# Mutating a minibinder against a DUF1311 protein

The target is a bacterial protein containing a DUF1311 domain.

Target sequence: MGSLSDRSLFRAPSRGVAALLVLLPALCSPAASRAEDGAPPAVRQIAPGFMPYYNLGSPAGAGPAGSPPFEVVLPSRERPLGGCDRSLSRILFNRCLYATLEFSRRMLEMTVAAARTSVEARSDLPPGYRSRWIRVLDEVHARWKEARNLECGQLVFLERGPKANIFEERAQCTLAAERERIEDLRRRYGLE

The starting binder has 87 residues and four helices: MDEEDDEEALELLRRFKTAFFALRRLGVSKDDIIAALKIIIESDLLSDKEKEYLELIVFLIKKELSDDDDSEDAQEFFFEFLEDFFQ

Predicted structure:
């Protein structure tokens, strides 16, 4: 044990340094990691119903540097993907869809809140009637979201087949369902 | 015209996925992996396209990969999502 005074000079690498030691060769040496895939890539079609974009709880934070070259627009019948133009690169198109999904979800929840407020404003109705109405409205909306998640998260890409772009198909399904729900709620509660 | 870019993005993602799981099995936290990615992104070792892909991966990790679910199955499912996102 001839190194006690040398221990002040020796330091274990931090976890940040360890991460760099693994990531640098993996990301900066592309020629060394090419491999042929002999088995069918069926794994991407067996997703267990997880729909990551259903977890969009925050506004989009700081993304990549700079403003994206697309405008986030609420979907319509004429523009079912909002402002997302297929001439964009694949990554930019999918970033646009992701942002559009966030916007559509916020508009849906705002529409439900506006419907709730319209029920609260019904001073011609007893308070107990209004309270029950709001409870049922919220219950129906929760069950509607569950059905949409199952349909758009699992059913639609099973119907489209193993070669479908899963994110785009899920996004298109979700945006269409939410547009129809917003329109229905606005009509039923006089929010137009 | 962008088919070569899509294959390049998927190959980078596959290499990152392999390194990610190796680091997680060594006990390196998600936050430490993100910090190391940011250092690599700020370097001059990668093309502008590769930096863009990694920046998007960092963004999606922060948005979609829960800190509460540290299982390998949850993380594998997240990478299946990323593969679909890049196609």
């Amino acid at each position: 044990m001839g190194s006690l005074s040398d221990r002040s000079l020796f330091r274990a690498p931090s976890r940040g340094v360890a991460a760099l030691l693994v990531l640098l060769p993996a990301l900066c040496s592309p020629a060394a990691s090419r491999a042929e895939d002999g088995a069918p890539p069926a794994v991407r079609q067996i997703a267990p119903g997880f729909m990551p974009y259903y977890n969009l709880g925050s506004p989009a934070g700081a993304g990549p540097a700079g403003s994206p070259p697309f405008e986030v627009v609420l979907p319509s019948r004429e523009r079912p993907l909002g402002g997302c133009d297929r001439s964009l690169s694949r990554i930019l198109f999918n970033r646009c869809l992701y942002a559009t999904l966030e916007f559509s979800r916020r508009m849906l929840e705002m529409t439900v809140a506006a419907a709730r407020t319209s029920v609260e404003a019904r001073s011609d109705l007893p308070p107990g009637y209004r309270s029950r109405w709001i409870r049922v409205l919220d219950e129906v909306h929760a069950r509607w979201k569950e059905a949409r998640n199952l349909e758009c998260g699992q059913l639609v890409f099973l119907e489209r087949g193993p070669k479908a772009n899963i994110f785009e198909e899920r996004a298109q399904c979700t945006l269409a369902a939410e547009r129809e729900r917003i329109e229905d709620l606005r009509r039923r509660y006089g929010l137009e | 015209m962008d088919e070569e870019d899509d294959e390049e993005a998927l190959e980078l993602l596959r290499r990152f996925k392999t390194a990610f799981f190796a680091l997680r099995r060594l006990g390196v936290s998600k936050d430490d992996i993100i910090a190391a990615l940011k250092i690599i992104i700020e370097s001059d070792l990668l093309s502008d396209k590769e930096k863009e892909y990694l920046e998007l991966i960092v963004f999606l990790i922060k948005k979609e990969l829960s800190d509460d679910d540290d299982s390998e199955d949850a993380q594998e499912f997240f990478f299946e999502f990323l593969e679909d996102f890049f196609q």

The site includes a hydrophobic helical stretch around target A19 to C28, a loop carrying target F50, P52 and Y53, and a surface formed by target R90, N94, R95, Y98, E102 and F167. Every structure and binding verdict here comes from computation, not experiment.

Each mutant is made from, and compared with, the incumbent, the best design so far. Target residues are labelled as such; all others belong to the binder.

## F77S

F77S, in helix 4, favors predicted binding. The phenylalanine rests against target F50, whereas serine makes no steady contact. Elsewhere, F81 gains target Y98 and M1 gains target R90, so removing the ring may let the binder settle differently. This mutant becomes the incumbent.

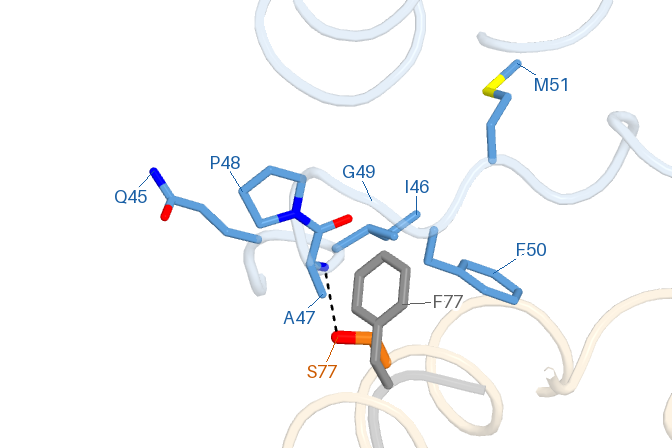
F77S near target F50, with the old side chain gray, the new one orange and target residues blue. Throughout, dashed lines are the polar contacts of just the one model drawn; the text counts only contacts that most of the models share.

## E64A

The E64A mutant shows much poorer predicted binding. In helix 3, E64 lies against target Y98 and hydrogen-bonds to it. Alanine cannot make that side-chain bond, which may be why the mutant cannot be placed reliably.

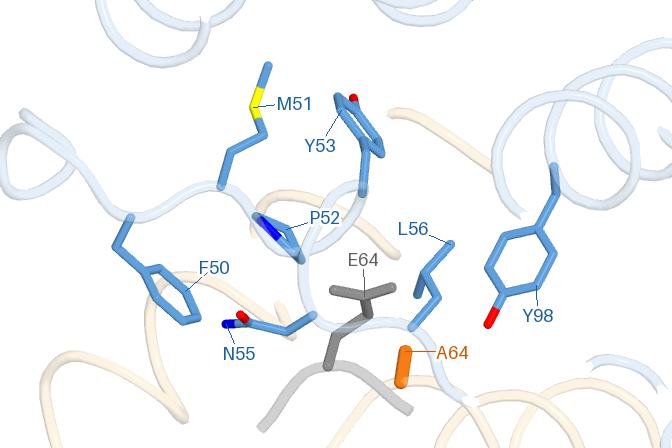
E64A near target P52, Y53 and Y98.

## F81K

For F81K, the computed verdict is strongly unfavorable. The helix 4 phenylalanine nestles among target P52, Y98 and F167; with lysine, the binding arrangement is uncertain. A flexible, charged side chain probably suits this cluster of rings poorly.

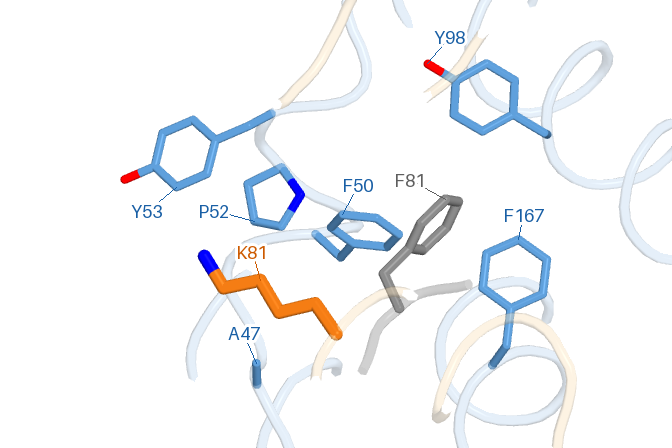
F81K near target P52, Y98 and F167.

## E64N

Predicted binding by E64N trails that of the incumbent. Asparagine keeps the hydrogen bond to target Y98 but loses the packing against it, and new contacts elsewhere do not compensate. Glutamate's reach or charge apparently matters too.

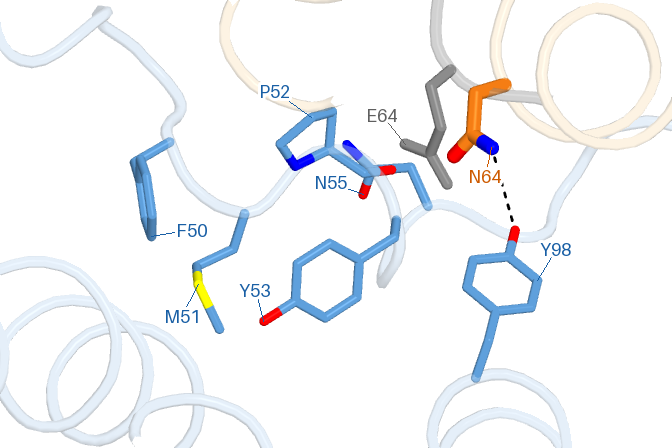
E64N beside target Y53 and Y98.

## E64F

Set against the incumbent, E64F is predicted to bind far more weakly. No dependable complex emerges. Phenylalanine could in principle stack with target Y98, but it adds bulk and lacks glutamate's hydrogen-bonding tip.

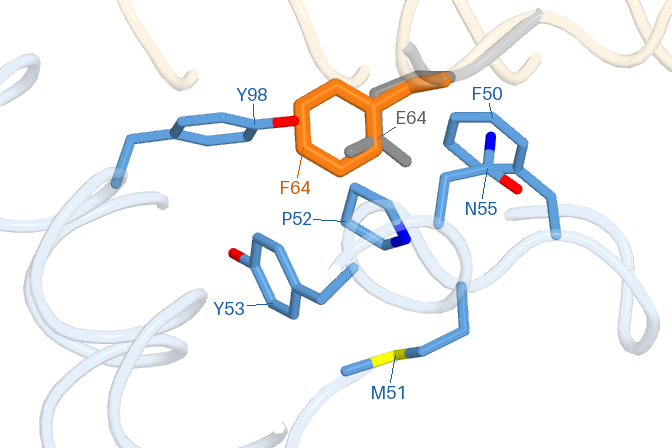
E64F laid onto the earlier pose, near target P52 and Y98.

## L60P

L60P, within helix 3, strongly disfavors predicted binding. Leucine leans on target Y98, while the mutant finds no convincing placement. Proline lacks a backbone amide hydrogen, so it may distort the helix as well as remove that contact.

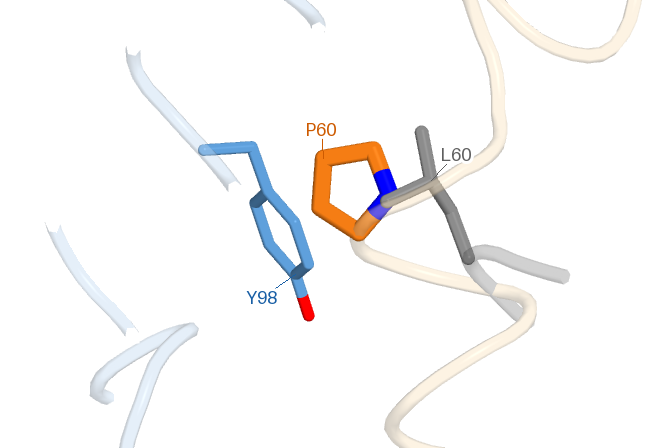
L60P laid onto the earlier pose, beside target Y98.

## L46Y/E64D/F81L

The L46Y/E64D/F81L mutant shows much poorer modelled binding. In the incumbent, loop residue L46 touches target C28, E64 bonds to target Y98, and F81 sits in the ring cluster. The mutations enlarge the first side chain, shorten the second and remove the third's ring. The resulting pose is unreliable, and no single mutation can be blamed.

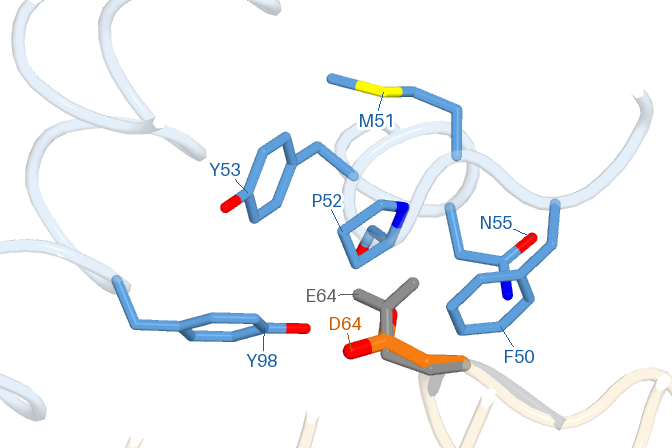
E64D laid onto the earlier pose, near target Y53 and Y98.

## R15D

Looking at R15D, the predicted verdict is unfavorable. This helix 1 arginine contacts target A26 and hydrogen-bonds to its backbone, though it lies near the like-charged target R34. Aspartate instead touches target V17 in a different pose. Losing arginine's reach and bond may outweigh any relief from repulsion.

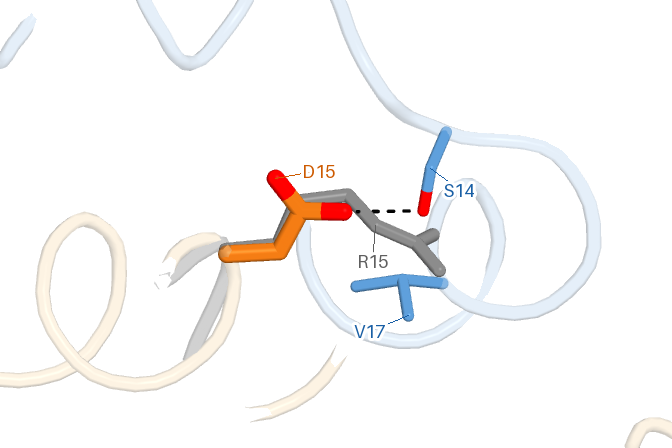
R15D near target S14 and V17, with the old binder laid onto the new pose.

## F85S

Computed binding by F85S falls far behind the incumbent's. Late in helix 4, F85 lies against target N94, R95, Y98 and F167, and its backbone bonds to target N94. Serine leaves the pose in doubt, probably because it cannot fill the ring's space.

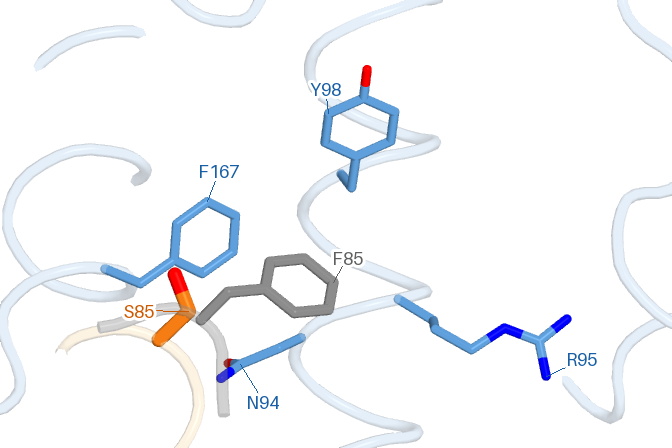
F85S laid onto the earlier pose, among target N94, R95, Y98 and F167.

## F81L

Compared with the incumbent, F81L is expected to bind far more weakly. The ring's contacts with target P52, Y98 and F167 give way to an uncertain placement. Since hydrophobic leucine fails as lysine does, this position seems to need aromatic size and shape.

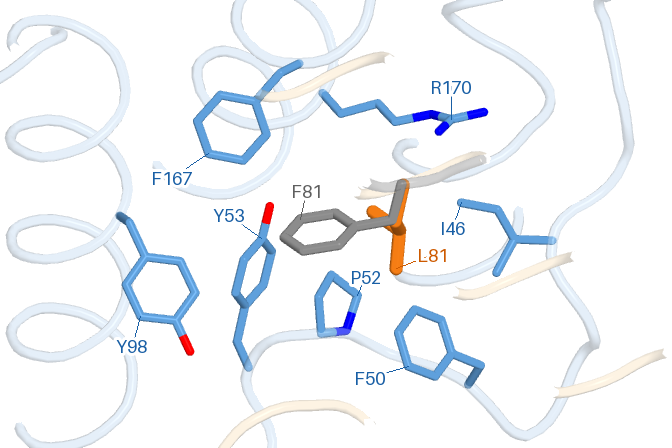
F81L laid onto the earlier pose, near target P52, Y98 and F167.

## L23R

L23R, in helix 1, disfavors predicted binding. The binder's leucine meets target A19, V22 and L23, while the arginine mutant has no trustworthy pose. Burying a charge against this nonpolar patch is probably costly.

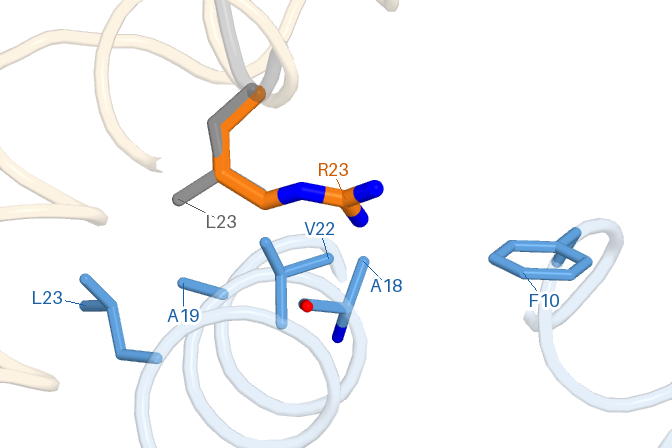
Binder L23R laid onto the earlier pose, near target A19, V22 and L23.

## A74I

The A74I mutant shows better predicted binding. Alanine in helix 4 has no steady partner, but isoleucine reaches target G49 and F50, plausibly covering more nonpolar surface. The D84 backbone also gains a hydrogen bond to target N165. A74I joins F77S in the incumbent.

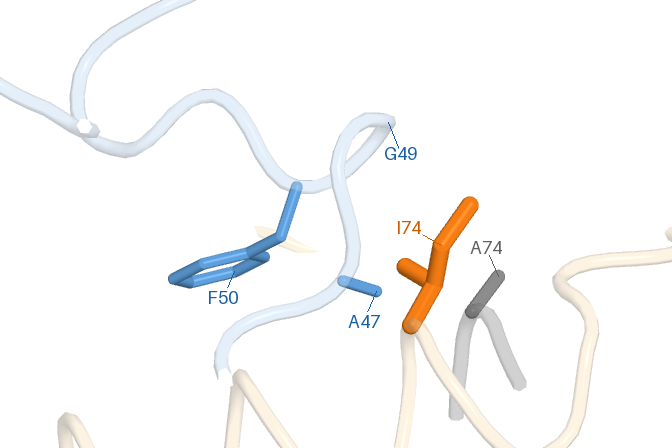
A74I beside target A47, G49 and F50.

## D6S/A22K/I61L

For D6S/A22K/I61L, the computed verdict is favorable. In helix 1, D6S trades a salt bridge with target R90 for a glancing touch, and A22K gains contact with target V22. Position 61, in helix 3, has no steady target contact before or after. Elsewhere, L56 gains target P64 and F85 loses target Y98. Credit cannot be divided, and all three mutations carry forward.

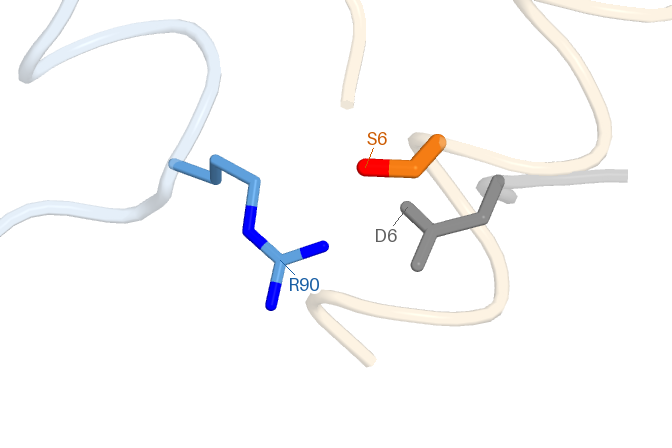
D6S beside target R90.

## I40W/K63R/F85Y

Predicted binding by I40W/K63R/F85Y lags far behind the incumbent's. Beforehand, I40 in helix 2 fits against target L20, L23 and L24; K63 pairs with target E102 and bonds to the target S58 backbone; and F85 contacts target N94, R95 and F167. Afterwards, the complex is poorly defined. Every replacement is larger, so crowding is plausible, but its source is unresolved.

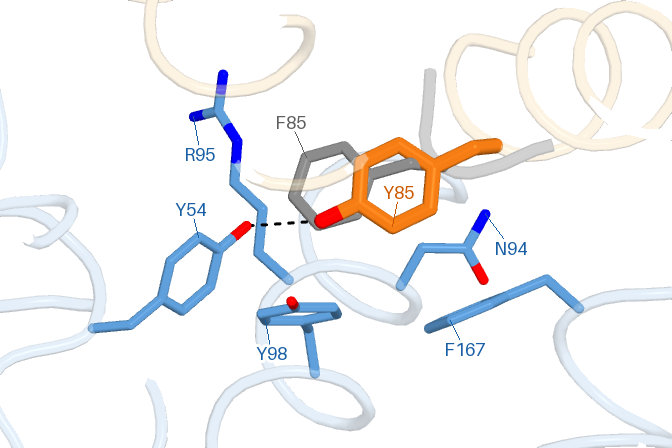
F85Y among target N94, R95, Y98 and F167.

## E55F

Against the incumbent, E55F is predicted to bind much more weakly. The helix 3 glutamate only grazes target A65, and phenylalanine finds no steady partner. K22 loses target V22 and D84 loses target N165, while other contacts form. These changes do not readily explain so large a drop.

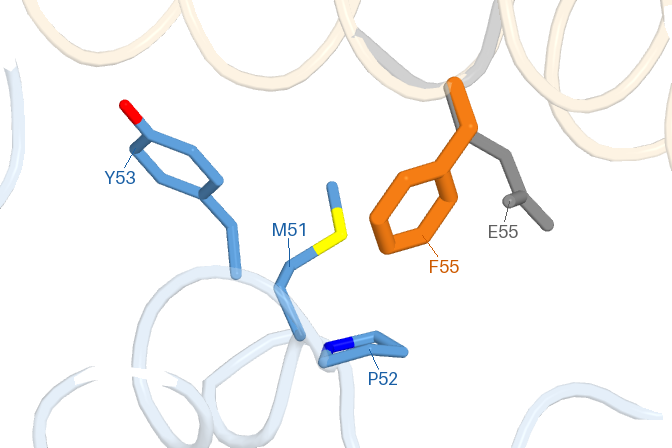
E55F near target M51, P52 and Y53, with the old binder laid onto the new pose.

## M1D

M1D, at the binder's N-terminus, favors predicted binding. Neither residue steadily touches the target, and K22 loses target V22, so the contacts leave the gain unexplained. M1D enters the incumbent.

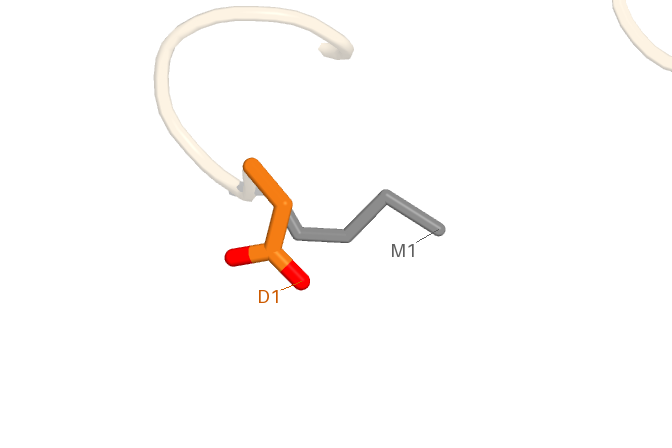
M1D, with no target residue close enough to draw.

## I74A

The I74A reversion shows poorer computed binding. Isoleucine's packing against target G49 and F50 dwindles to a light brush with target A47 and F50. Hydrogen bonds from S77 to target Q45 and from D84 to target N165 also disappear, suggesting that I74 helps seat helix 4. Isoleucine stays.

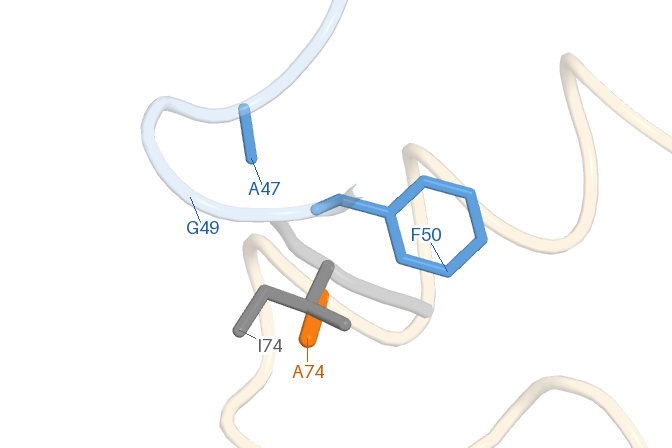
I74A beside target A47, G49 and F50.

## R15I/L23A/S77Y

Looking at R15I/L23A/S77Y, the predicted verdict is strongly unfavorable. R15I loses target P30, and L23A loses target A19, V22 and L23. S77Y exchanges contact with target F50, and hydrogen bonds to the target Q45 and A47 backbones, for contact with target I46. The pose shifts, and F16 and A36 also lose hold of the target's hydrophobic helix. Each mutation's share is unknown, and none is kept.

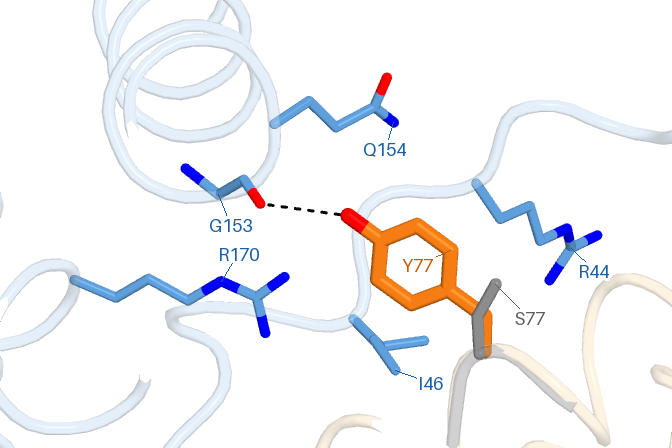
S77Y near target R44 and I46, with the old binder laid onto the new pose.

## The resulting design

The best design carries M1D/D6S/A22K/I61L/A74I/F77S. It has a confidently modelled interface and is predicted to bind far better than the start.

Final sequence: DDEEDSEEALELLRRFKTAFFKLRRLGVSKDDIIAALKIIIESDLLSDKEKEYLELIVFLLKKELSDDDDSEDIQESFFEFLEDFFQ

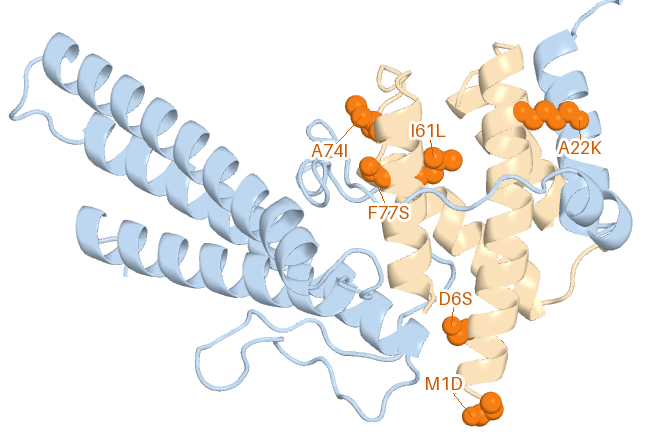
The final complex, with the target pale blue, the binder pale orange and side chains changed from the start as orange spheres.

## What this target wants

Around target Y98 and F167, the predictions favor phenylalanine at binder positions 81 and 85, leucine at 60, and glutamate at 64, which offers both packing and hydrogen bonding. Along the target's hydrophobic helix, they favor nonpolar L23, accompanied by F16, A36 and I40, with arginine preferred to aspartate at 15. Beside target F50, they favor isoleucine at 74 and a small polar serine at 77, which in the final design bonds to the target loop's backbone.

They argue against positive charge at 23 or 81, proline at 60, removing the rings at 81 or 85, and shortening E64 or making it aromatic. Phenylalanine is also disfavored at 77 and at 55, so extra hydrophobic bulk seems useful only where it fits.